# Tuning an antibody Fv against a Nitrospirota thioredoxin domain-containing protein

An aspartate on a helix near the target's C-terminus sat at the centre of this site, with loops from both antibody chains gathered around it. The target was a thioredoxin domain-containing protein from Nitrospirota. All structures and outcomes here were model predictions, and none came from an experiment.

Target sequence: MPGIVEDVRDENYKEFTDAPASIVAYGLATCEPCKTYDPILEEIAAKFPDVKVGKAKMHIPGRCREIKKSHTFETYPTTHFFANGTLLLTREGVMEPAELAALISDHLIK

Starting Fv: VH: QVQLQQSGADLVRPGASVKLSCTASGFTLADYAIHWVKQRPEQGLEWIGRIAIYIGNTKYAPKFQDKATLTADTSSNTAYLQLSSLTSEDTAVYYCGRSGQLDSWGQGTTLTVSS VL: DIVMTQSQKLMSTSVGDRVSITCKASQIISSLLAWYQQKPGQSPKPLIYLASSRLTGVPDRFTGSGSGTDFTLTINNVQSDDLADYFCLQLFQFPRTFGAGTKLELK

Predicted complex (target, then binder):
Amino acid sequence: MPGIVEDVRDENYKEFTDAPASIVAYGLATCEPCKTYDPILEEIAAKFPDVKVGKAKMHIPGRCREIKKSHTFETYPTTHFFANGTLLLTREGVMEPAELAALISDHLIK
Amino acid sequence: QVQLQQSGADLVRPGASVKLSCTASGFTLADYAIHWVKQRPEQGLEWIGRIAIYIGNTKYAPKFQDKATLTADTSSNTAYLQLSSLTSEDTAVYYCGRSGQLDSWGQGTTLTVSS
Amino acid sequence: DIVMTQSQKLMSTSVGDRVSITCKASQIISSLLAWYQQKPGQSPKPLIYLASSRLTGVPDRFTGSGSGTDFTLTINNVQSDDLADYFCLQLFQFPRTFGAGTKLELK
């Protein structure tokens, strides 16, 4: 469904990030700020239907093994912004909806 | 805390060039896009362009493609708008703003182009 | 370029009234619209982002609504401090484009 937060894992990571515009939020089950971020990601996905919005659950065994080889994070949540497979931007922590919308508008839409 | 301080009013002759400055405090300029906007009383607000140093990218409105040049100096935390081949049509107030939502605006710089 | 039309250039009102300022986009822009307030001699002040979300510190008597092409800024219980120019801005595509503005004044 357009406008939803998708589950991102090893099996779909390349296809997901190869899209013209995508963001991936990385999180853990024990990360309380990640719970705060979830409804913000849902709002952004709904308001930007042409941007793929995904969440990678880094705590689930075997799900993000290859992703972990490519990326190490000291802070959760962390958000990556991709255009056509190119990582443009990394932001640590929970972003308020206005800031996340601004970054998407500035860099990920035409 | 978050502030954009613009250079003072300027009076210049037609045909000259001018470089307006916008200095950020309370945030690192390299982490945000900086937008520039022109305002004239009868013409309203016109978006000139934006510079995003962190991705090496600058965009201009087509109307300003041959008029404006956006640059930045990360060591002084300052963005610049250069306007070339000035005419009376360039007389305006110029604003810089942070990010695409323009959540923080400078105070404006009045530019007067007069012979 | 996307044209943003504010058909009401001037609106007269009284303190306590409810006022609706409209903005129409020349194409669908989803909810990628912001509203700004500007008083004489001042820089614009942001009010609304993503068509309906208030920025921190903006009184809740300001509400934004709409999506697609038709957008409205509603001011409930107008105060004398609300007398200003109001502009919409689309953030759907480059170049960014503003509406021409709506001036709100007292009757």

HC and LC mark the antibody's heavy and light chains, and residues without a prefix belong to the target. Numbering runs sequentially along each chain.

Initially, that aspartate, D106, accepted hydrogen bonds from HC H35 and the HC G100 backbone and formed a salt bridge with LC R96. HC Y54 lay against L89 and H107, while the light chain covered K47, F48, P97 and A98.

## HC G100→P and LC S31→H

Together, HC G100→P and LC S31→H were predicted to diminish binding, so the starting Fv remained the working design. The candidate could not be placed reliably on the target. Proline lacks the backbone NH that glycine can offer D106, a plausible cause, though the histidine replacing a serine near K47 may also have mattered.

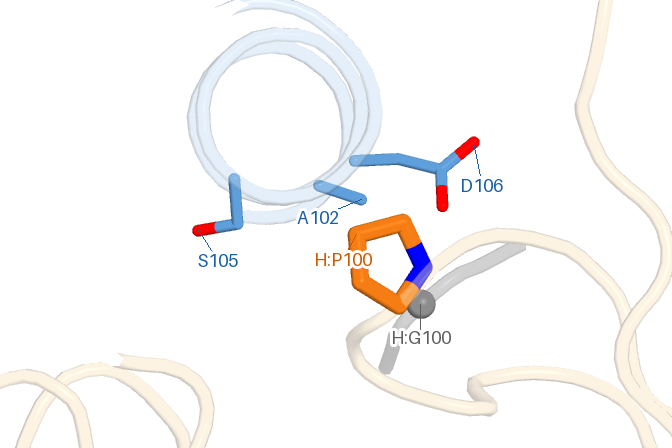
HC G100→P beside A102, S105 and D106, with the old residue gray, the new one orange and the target blue. Throughout, dashed lines are the polar contacts of just the one model drawn; only those that persist from model to model count as bonds in the text.

## HC Y54→N and LC F94→W

Pairing HC Y54→N with LC F94→W left predicted binding about the same, and neither was kept. Asparagine still touched L89 but lost the tyrosine's packing and hydrogen bond with H107. Tryptophan rested on D106 as phenylalanine had, and LC L55 reached A98, so gains may have offset losses.

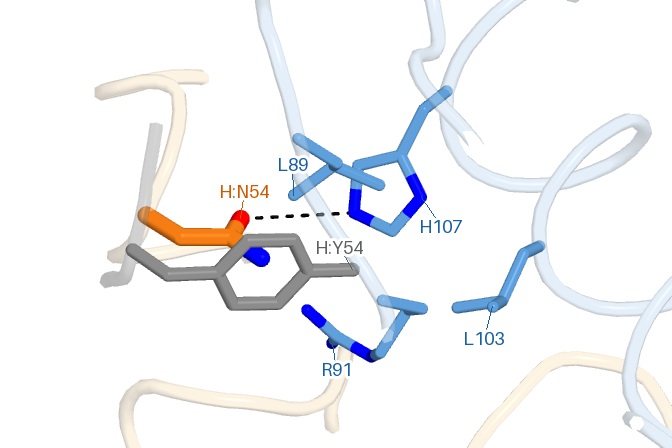
HC Y54→N among L89, R91, L103 and H107.

## HC D31→K and LC L55→F

The candidate with HC D31→K and LC L55→F was predicted to boost binding greatly and became the working design. In CDR-H1, lysine kept the backbone hydrogen bond to R91 and added packing, presumably through its long hydrocarbon stem. Phenylalanine grazed A98, where leucine had made no lasting contact. HC R50 also settled against D106, and LC S31 against K47. These modest additions did not fully explain so large a gain.

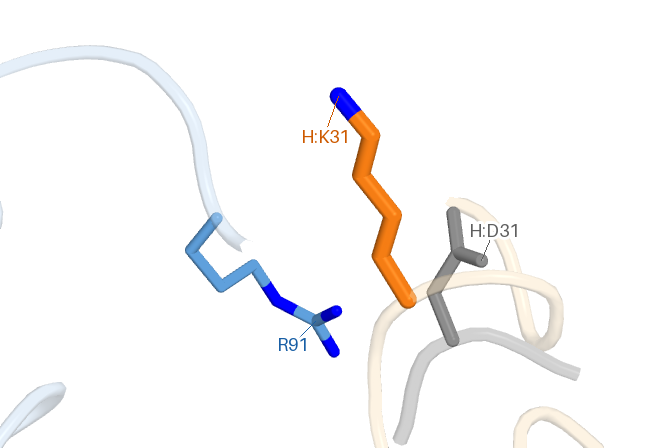
HC D31→K next to R91.

## HC K31→D and LC F92→Y

Combining the reversal HC K31→D with LC F92→Y was predicted to diminish binding, and both were dropped. Aspartate held the backbone bond to R91 but no longer packed there. In CDR-L3, tyrosine leaned on K110 where phenylalanine had brushed I109, and LC F94 lost its backbone bond with K110. Either replacement could have been responsible.

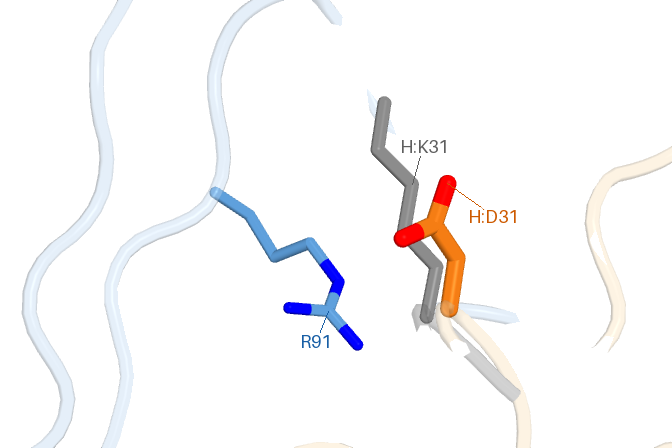
HC K31→D next to R91.

## HC Y32→R and HC Q101→F

HC Y32→R and HC Q101→F were jointly predicted to boost binding, and both were carried forward. Arginine turned the tyrosine's hydrogen bond with E99 into a salt bridge. In CDR-H3, glutamine had touched only A102, whereas phenylalanine covered A98, A101 and A102. Alanines leave a low, nonpolar helix face that suits a flat ring. HC S99 also bonded to E99, and these gains apparently outweighed losses that included hydrogen bonds to D106.

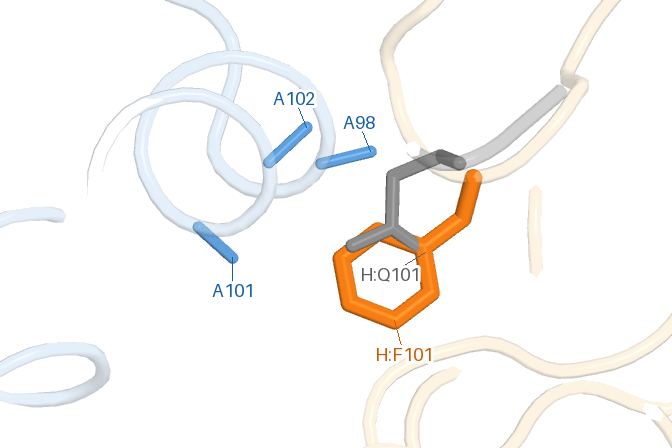
HC Q101→F over A98, A101 and A102.

## HC Y54→E and HC S99→M

With HC Y54→E and HC S99→M, predicted binding diminished, so the working design stood. Glutamate formed a salt bridge with R91 but gave up the tyrosine's contacts with L103 and H107. Methionine exchanged serine's hydrogen bond to E99 for packing on A102. The antibody also shifted on the target, making the cost hard to assign.

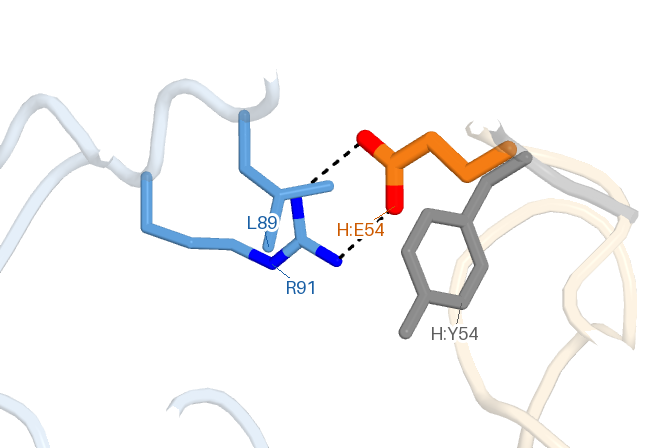
HC Y54→E near L89 and R91, with the earlier binder superimposed on the new pose.

## HC G100→V and HC F101→G

The neighbouring replacements HC G100→V and HC F101→G were predicted to diminish binding sharply and were discarded. Neither new residue held on to the target. The glycine's backbone bond, by then directed at E99, vanished along with the ring's cover of the alanines. Disengaging this part of CDR-H3 was the likely cause.

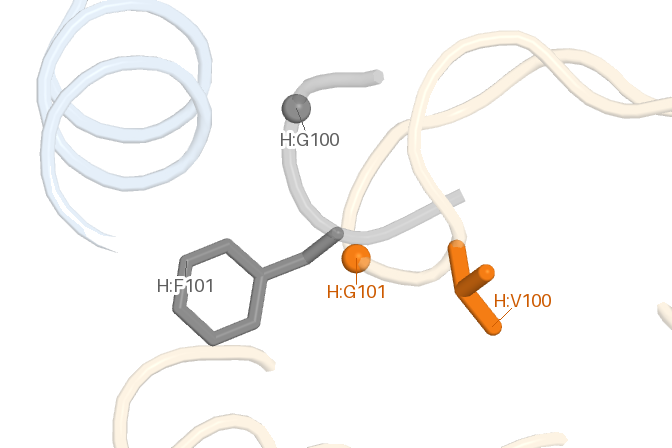
HC G100→V and HC F101→G, with the earlier binder superimposed on the new pose and no target residue near enough to draw.

## HC Y54→N and HC F101→M

For HC Y54→N with HC F101→M, the prediction was greatly diminished binding, and neither was adopted. Asparagine retained only L89, losing R91, L103 and H107. Methionine reached A101 but missed A98 and A102. The asparagine had been tolerated earlier, which cast suspicion on the methionine, although both the background and the partner replacement differed.

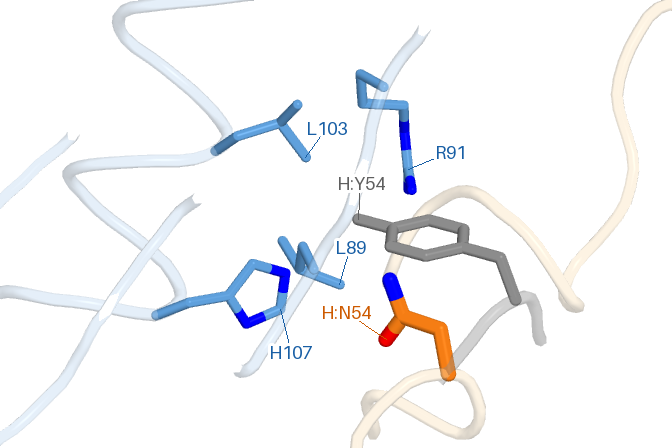
HC Y54→N with L89, R91, L103 and H107.

## HC Y54→F and LC L91→N

HC Y54→F plus LC L91→N was predicted to diminish binding, and the pair was set aside. Phenylalanine packed against L89 and H107 but, lacking a hydroxyl, lost the hydrogen bond to H107. Asparagine preserved leucine's backbone bond to S105. The hydroxyl may have mattered, though CDR-H3 also lost hydrogen bonds to E99.

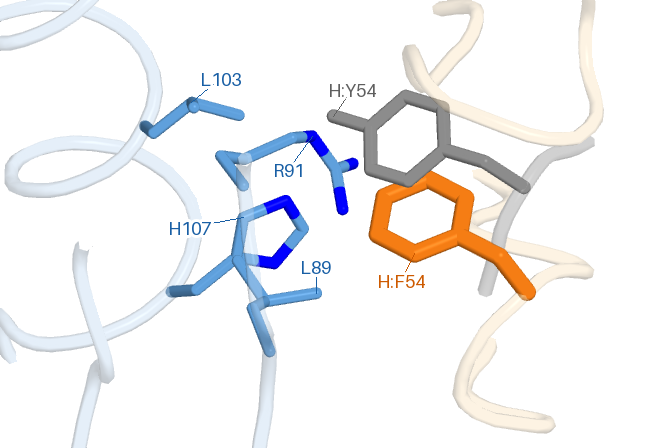
HC Y54→F beside L89, R91, L103 and H107.

## HC A30→W and HC K31→W

Introducing HC A30→W and HC K31→W was predicted to diminish binding severely, leaving the working design unchanged. The first tryptophan found no stable contact where alanine had skimmed R91. The second kept the backbone bond to R91 and lay against that residue. Meanwhile HC Y54 lost its R91 packing and H107 bond, suggesting that the added bulk disturbed the adjacent loop.

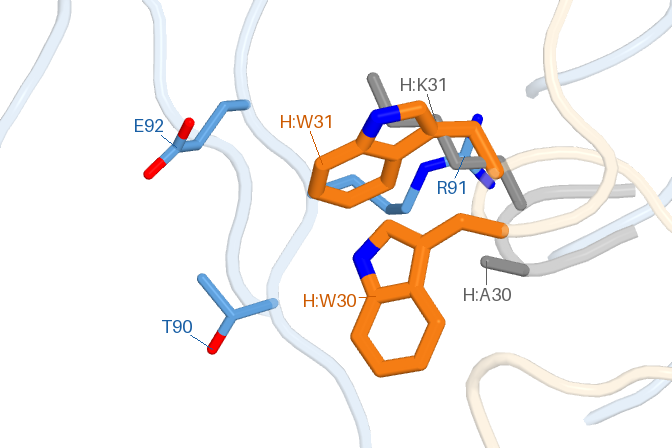
HC A30→W and HC K31→W along T90, R91 and E92.

## HC S99→R and HC G100→T

A candidate carrying HC S99→R and HC G100→T was predicted to diminish binding and went no further. Arginine replaced serine's hydrogen bond to E99 with a salt bridge. Threonine touched A102, S105 and D106, its backbone bonding to D106 instead of E99. However, LC L32 left S105 and LC Y49 left P97, so a bulkier CDR-H3 may have unsettled the light chain's fit.

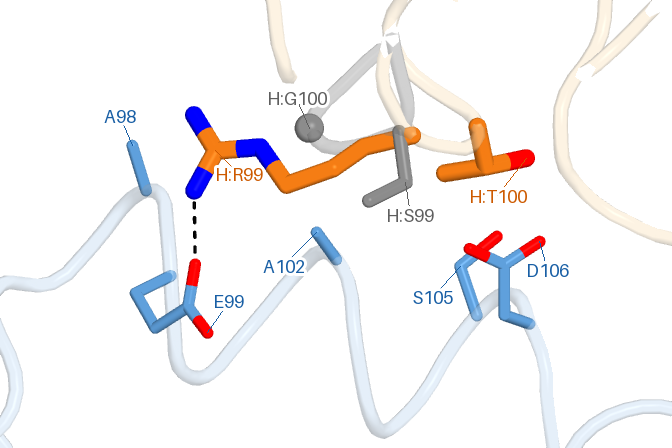
HC S99→R and HC G100→T near E99, A102, S105 and D106, with the earlier binder superimposed on the new pose.

## HC F101→L and LC L50→K

After HC F101→L and LC L50→K, predicted binding diminished steeply, and neither was retained. The heavy-chain leucine reached the same alanines as the ring had. In CDR-L2, lysine contacted K47 and F48 but lost the old packing on A101. A positive charge probably sat poorly on this nonpolar patch beside K47, though the missing ring could also have contributed.

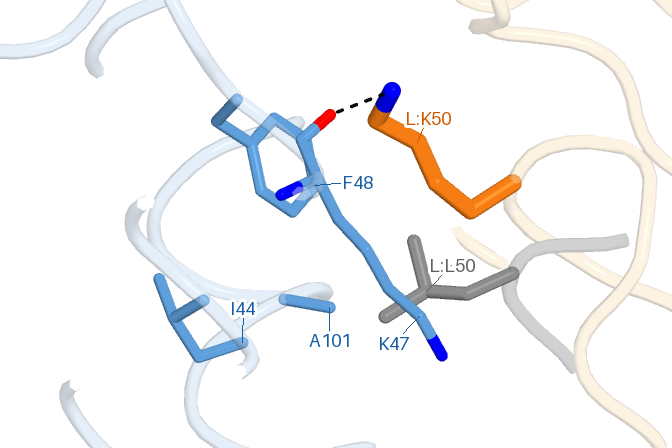
LC L50→K among I44, K47, F48 and A101.

## HC G100→T and LC Y49→M

HC G100→T, this time with LC Y49→M, was predicted to diminish binding greatly, and the working design stayed. Threonine traded the backbone bond to E99 for packing on A102 and D106 and a hydrogen bond to D106. Methionine covered P97 and A98, like the framework tyrosine before it. The contacts did not explain the size of the drop.

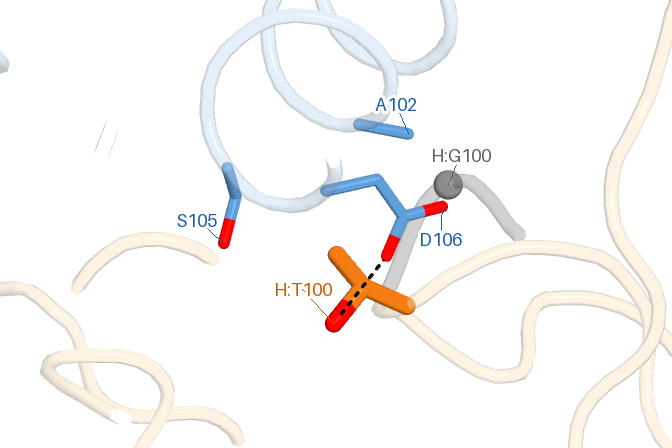
HC G100→T beside A102, S105 and D106, with the earlier binder superimposed on the new pose.

## HC G100→Y and LC F94→E

The combination of HC G100→Y and LC F94→E was predicted to diminish binding drastically and was rejected. No dependable pose emerged, so any explanation was tentative. Tyrosine may not have fitted where glycine had approached the helix, and glutamate put a negative charge where phenylalanine had rested on the acidic D106.

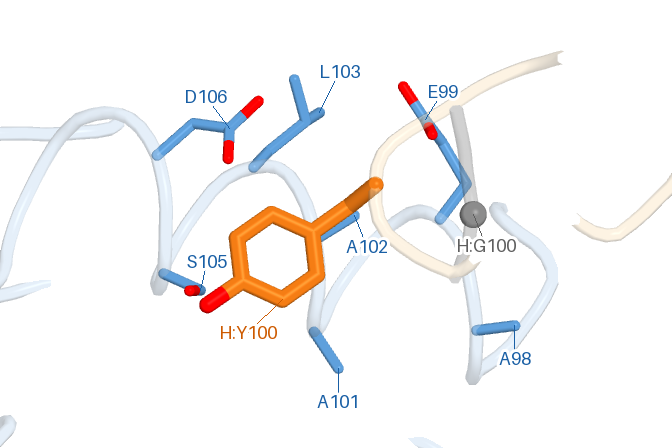
HC G100→Y superimposed on the working design's pose, near E99, A102, S105 and D106.

## LC F92→Y and LC F94→K

In CDR-L3, LC F92→Y and LC F94→K were predicted to diminish binding, so neither was kept. The original rings had lain against K110 and D106, respectively. Tyrosine only brushed D50 and I109, while lysine bonded to the backbones of D106, I109 and K110. Those polar links apparently did not repay the lost packing and the loss of heavy-chain bonds to E99.

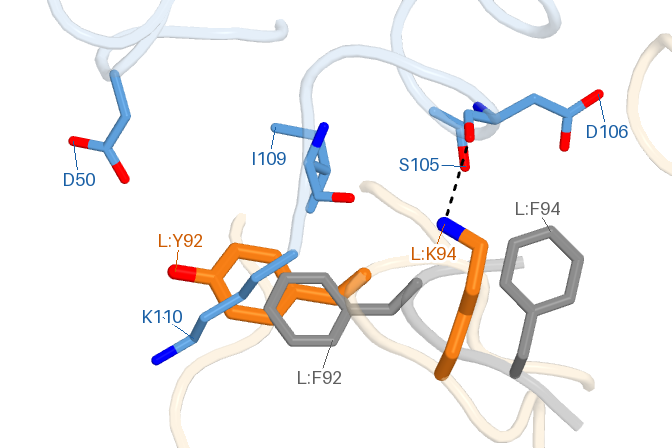
LC F92→Y and LC F94→K with D50, S105, D106, I109 and K110.

## LC L32→I and LC L91→A

Together, LC L32→I and LC L91→A were predicted to boost binding, and both entered the working design. Isoleucine stayed on F48 but released S105, and alanine kept the backbone bond to S105. HC H35 and HC R50 regained hydrogen bonds with D106, although the HC R50 salt bridge and some HC Y54 packing disappeared. Less crowding near S105 may have helped, but the contacts did not settle it, since similar shifts had accompanied poorer candidates.

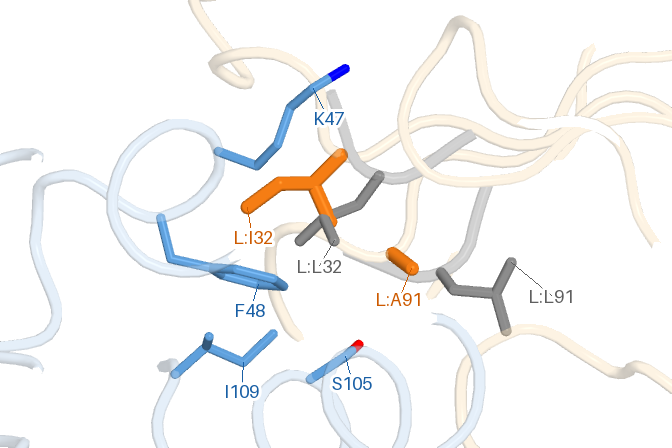
LC L32→I and LC L91→A near K47, F48, S105 and I109.

## HC K31→D and LC L50→W

HC K31→D alongside LC L50→W was predicted to diminish binding sharply, and both were discarded. Tryptophan kept leucine's partners and added E43, I44 and P97, but LC S53 lost its hydrogen bond to E43. Aspartate again gave up packing on R91. The broad ring may have crowded its site, or simply failed to offset the aspartate.

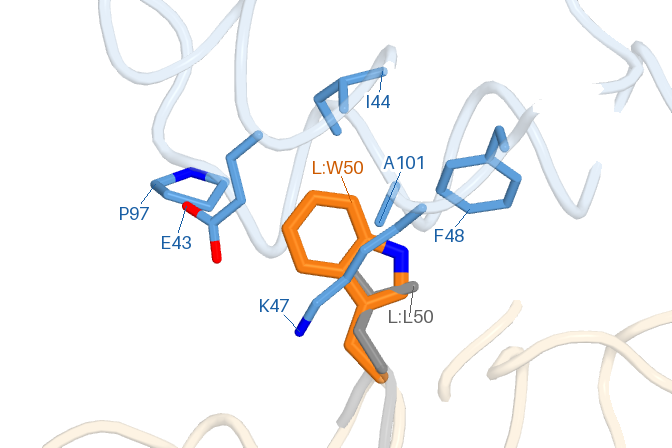
LC L50→W among E43, I44, K47, F48, P97 and A101.

## LC S30→Q and LC F55→Y

With LC S30→Q and LC F55→Y, predicted binding was essentially unchanged, and the working design was retained. Glutamine packed against P49 and bonded to D50, where serine had only grazed the target. Tyrosine sat more fully on A98 than phenylalanine had. Such peripheral contacts may have gained little over contact with water.

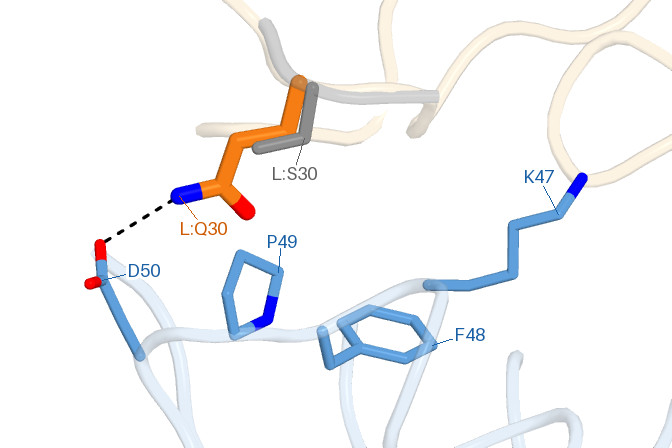
LC S30→Q beside K47, F48, P49 and D50.

## The resulting Fv

The best design overall carried HC D31→K, HC Y32→R, HC Q101→F, LC L32→I, LC L55→F and LC L91→A. Collectively, these were predicted to boost binding greatly over the start, with a confidently modelled interface.

Final Fv: VH: QVQLQQSGADLVRPGASVKLSCTASGFTLAKRAIHWVKQRPEQGLEWIGRIAIYIGNTKYAPKFQDKATLTADTSSNTAYLQLSSLTSEDTAVYYCGRSGFLDSWGQGTTLTVSS VL: DIVMTQSQKLMSTSVGDRVSITCKASQIISSILAWYQQKPGQSPKPLIYLASSRFTGVPDRFTGSGSGTDFTLTINNVQSDDLADYFCLQAFQFPRTFGAGTKLELK

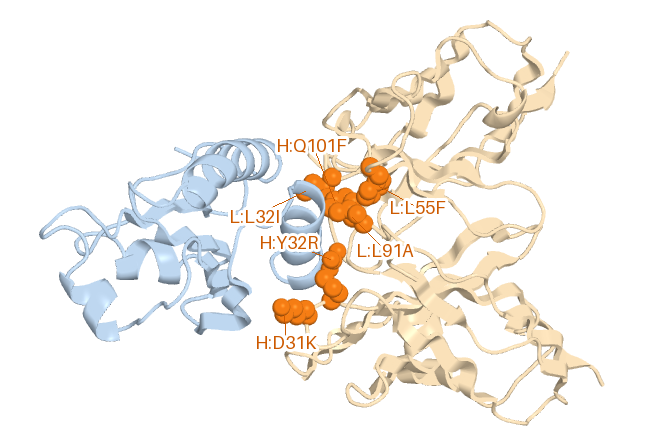
The final complex, with the target pale blue, the binder pale orange and side chains that differ from the start as orange spheres.

## What this target wanted from a binder

Because replacements came in pairs, preferences at single positions remained inferences.

At the centre, the predictions favored surrounding S105 and D106 with hydrogen-bond donors (HC H35, HC R50 and LC R96) and an aromatic ring at LC F94. They favored glycine at HC G100, since every candidate with proline, valine, threonine or tyrosine there fared worse. Next to it, the flat ring of HC F101 suited A101 and A102.

On the heavy-chain flank, the favored set was HC K31 against R91, HC R32 against E99, and HC Y54 offering both a ring and a hydroxyl to H107. On the light-chain flank, it was modest nonpolar side chains, with LC I32 and LC L50 on F48 and LC A91 beside S105, plus the ring of LC Y49 over P97 and A98.

The predictions argued against returning HC K31 to aspartate, loading CDR-H1 with tryptophans, giving up the HC F101 ring, enlarging LC L50, or putting a charge at LC L50 or LC F94. Extra contacts or salt bridges alone did not reliably boost predicted binding, which seemed to depend more on both chains fitting the helix together.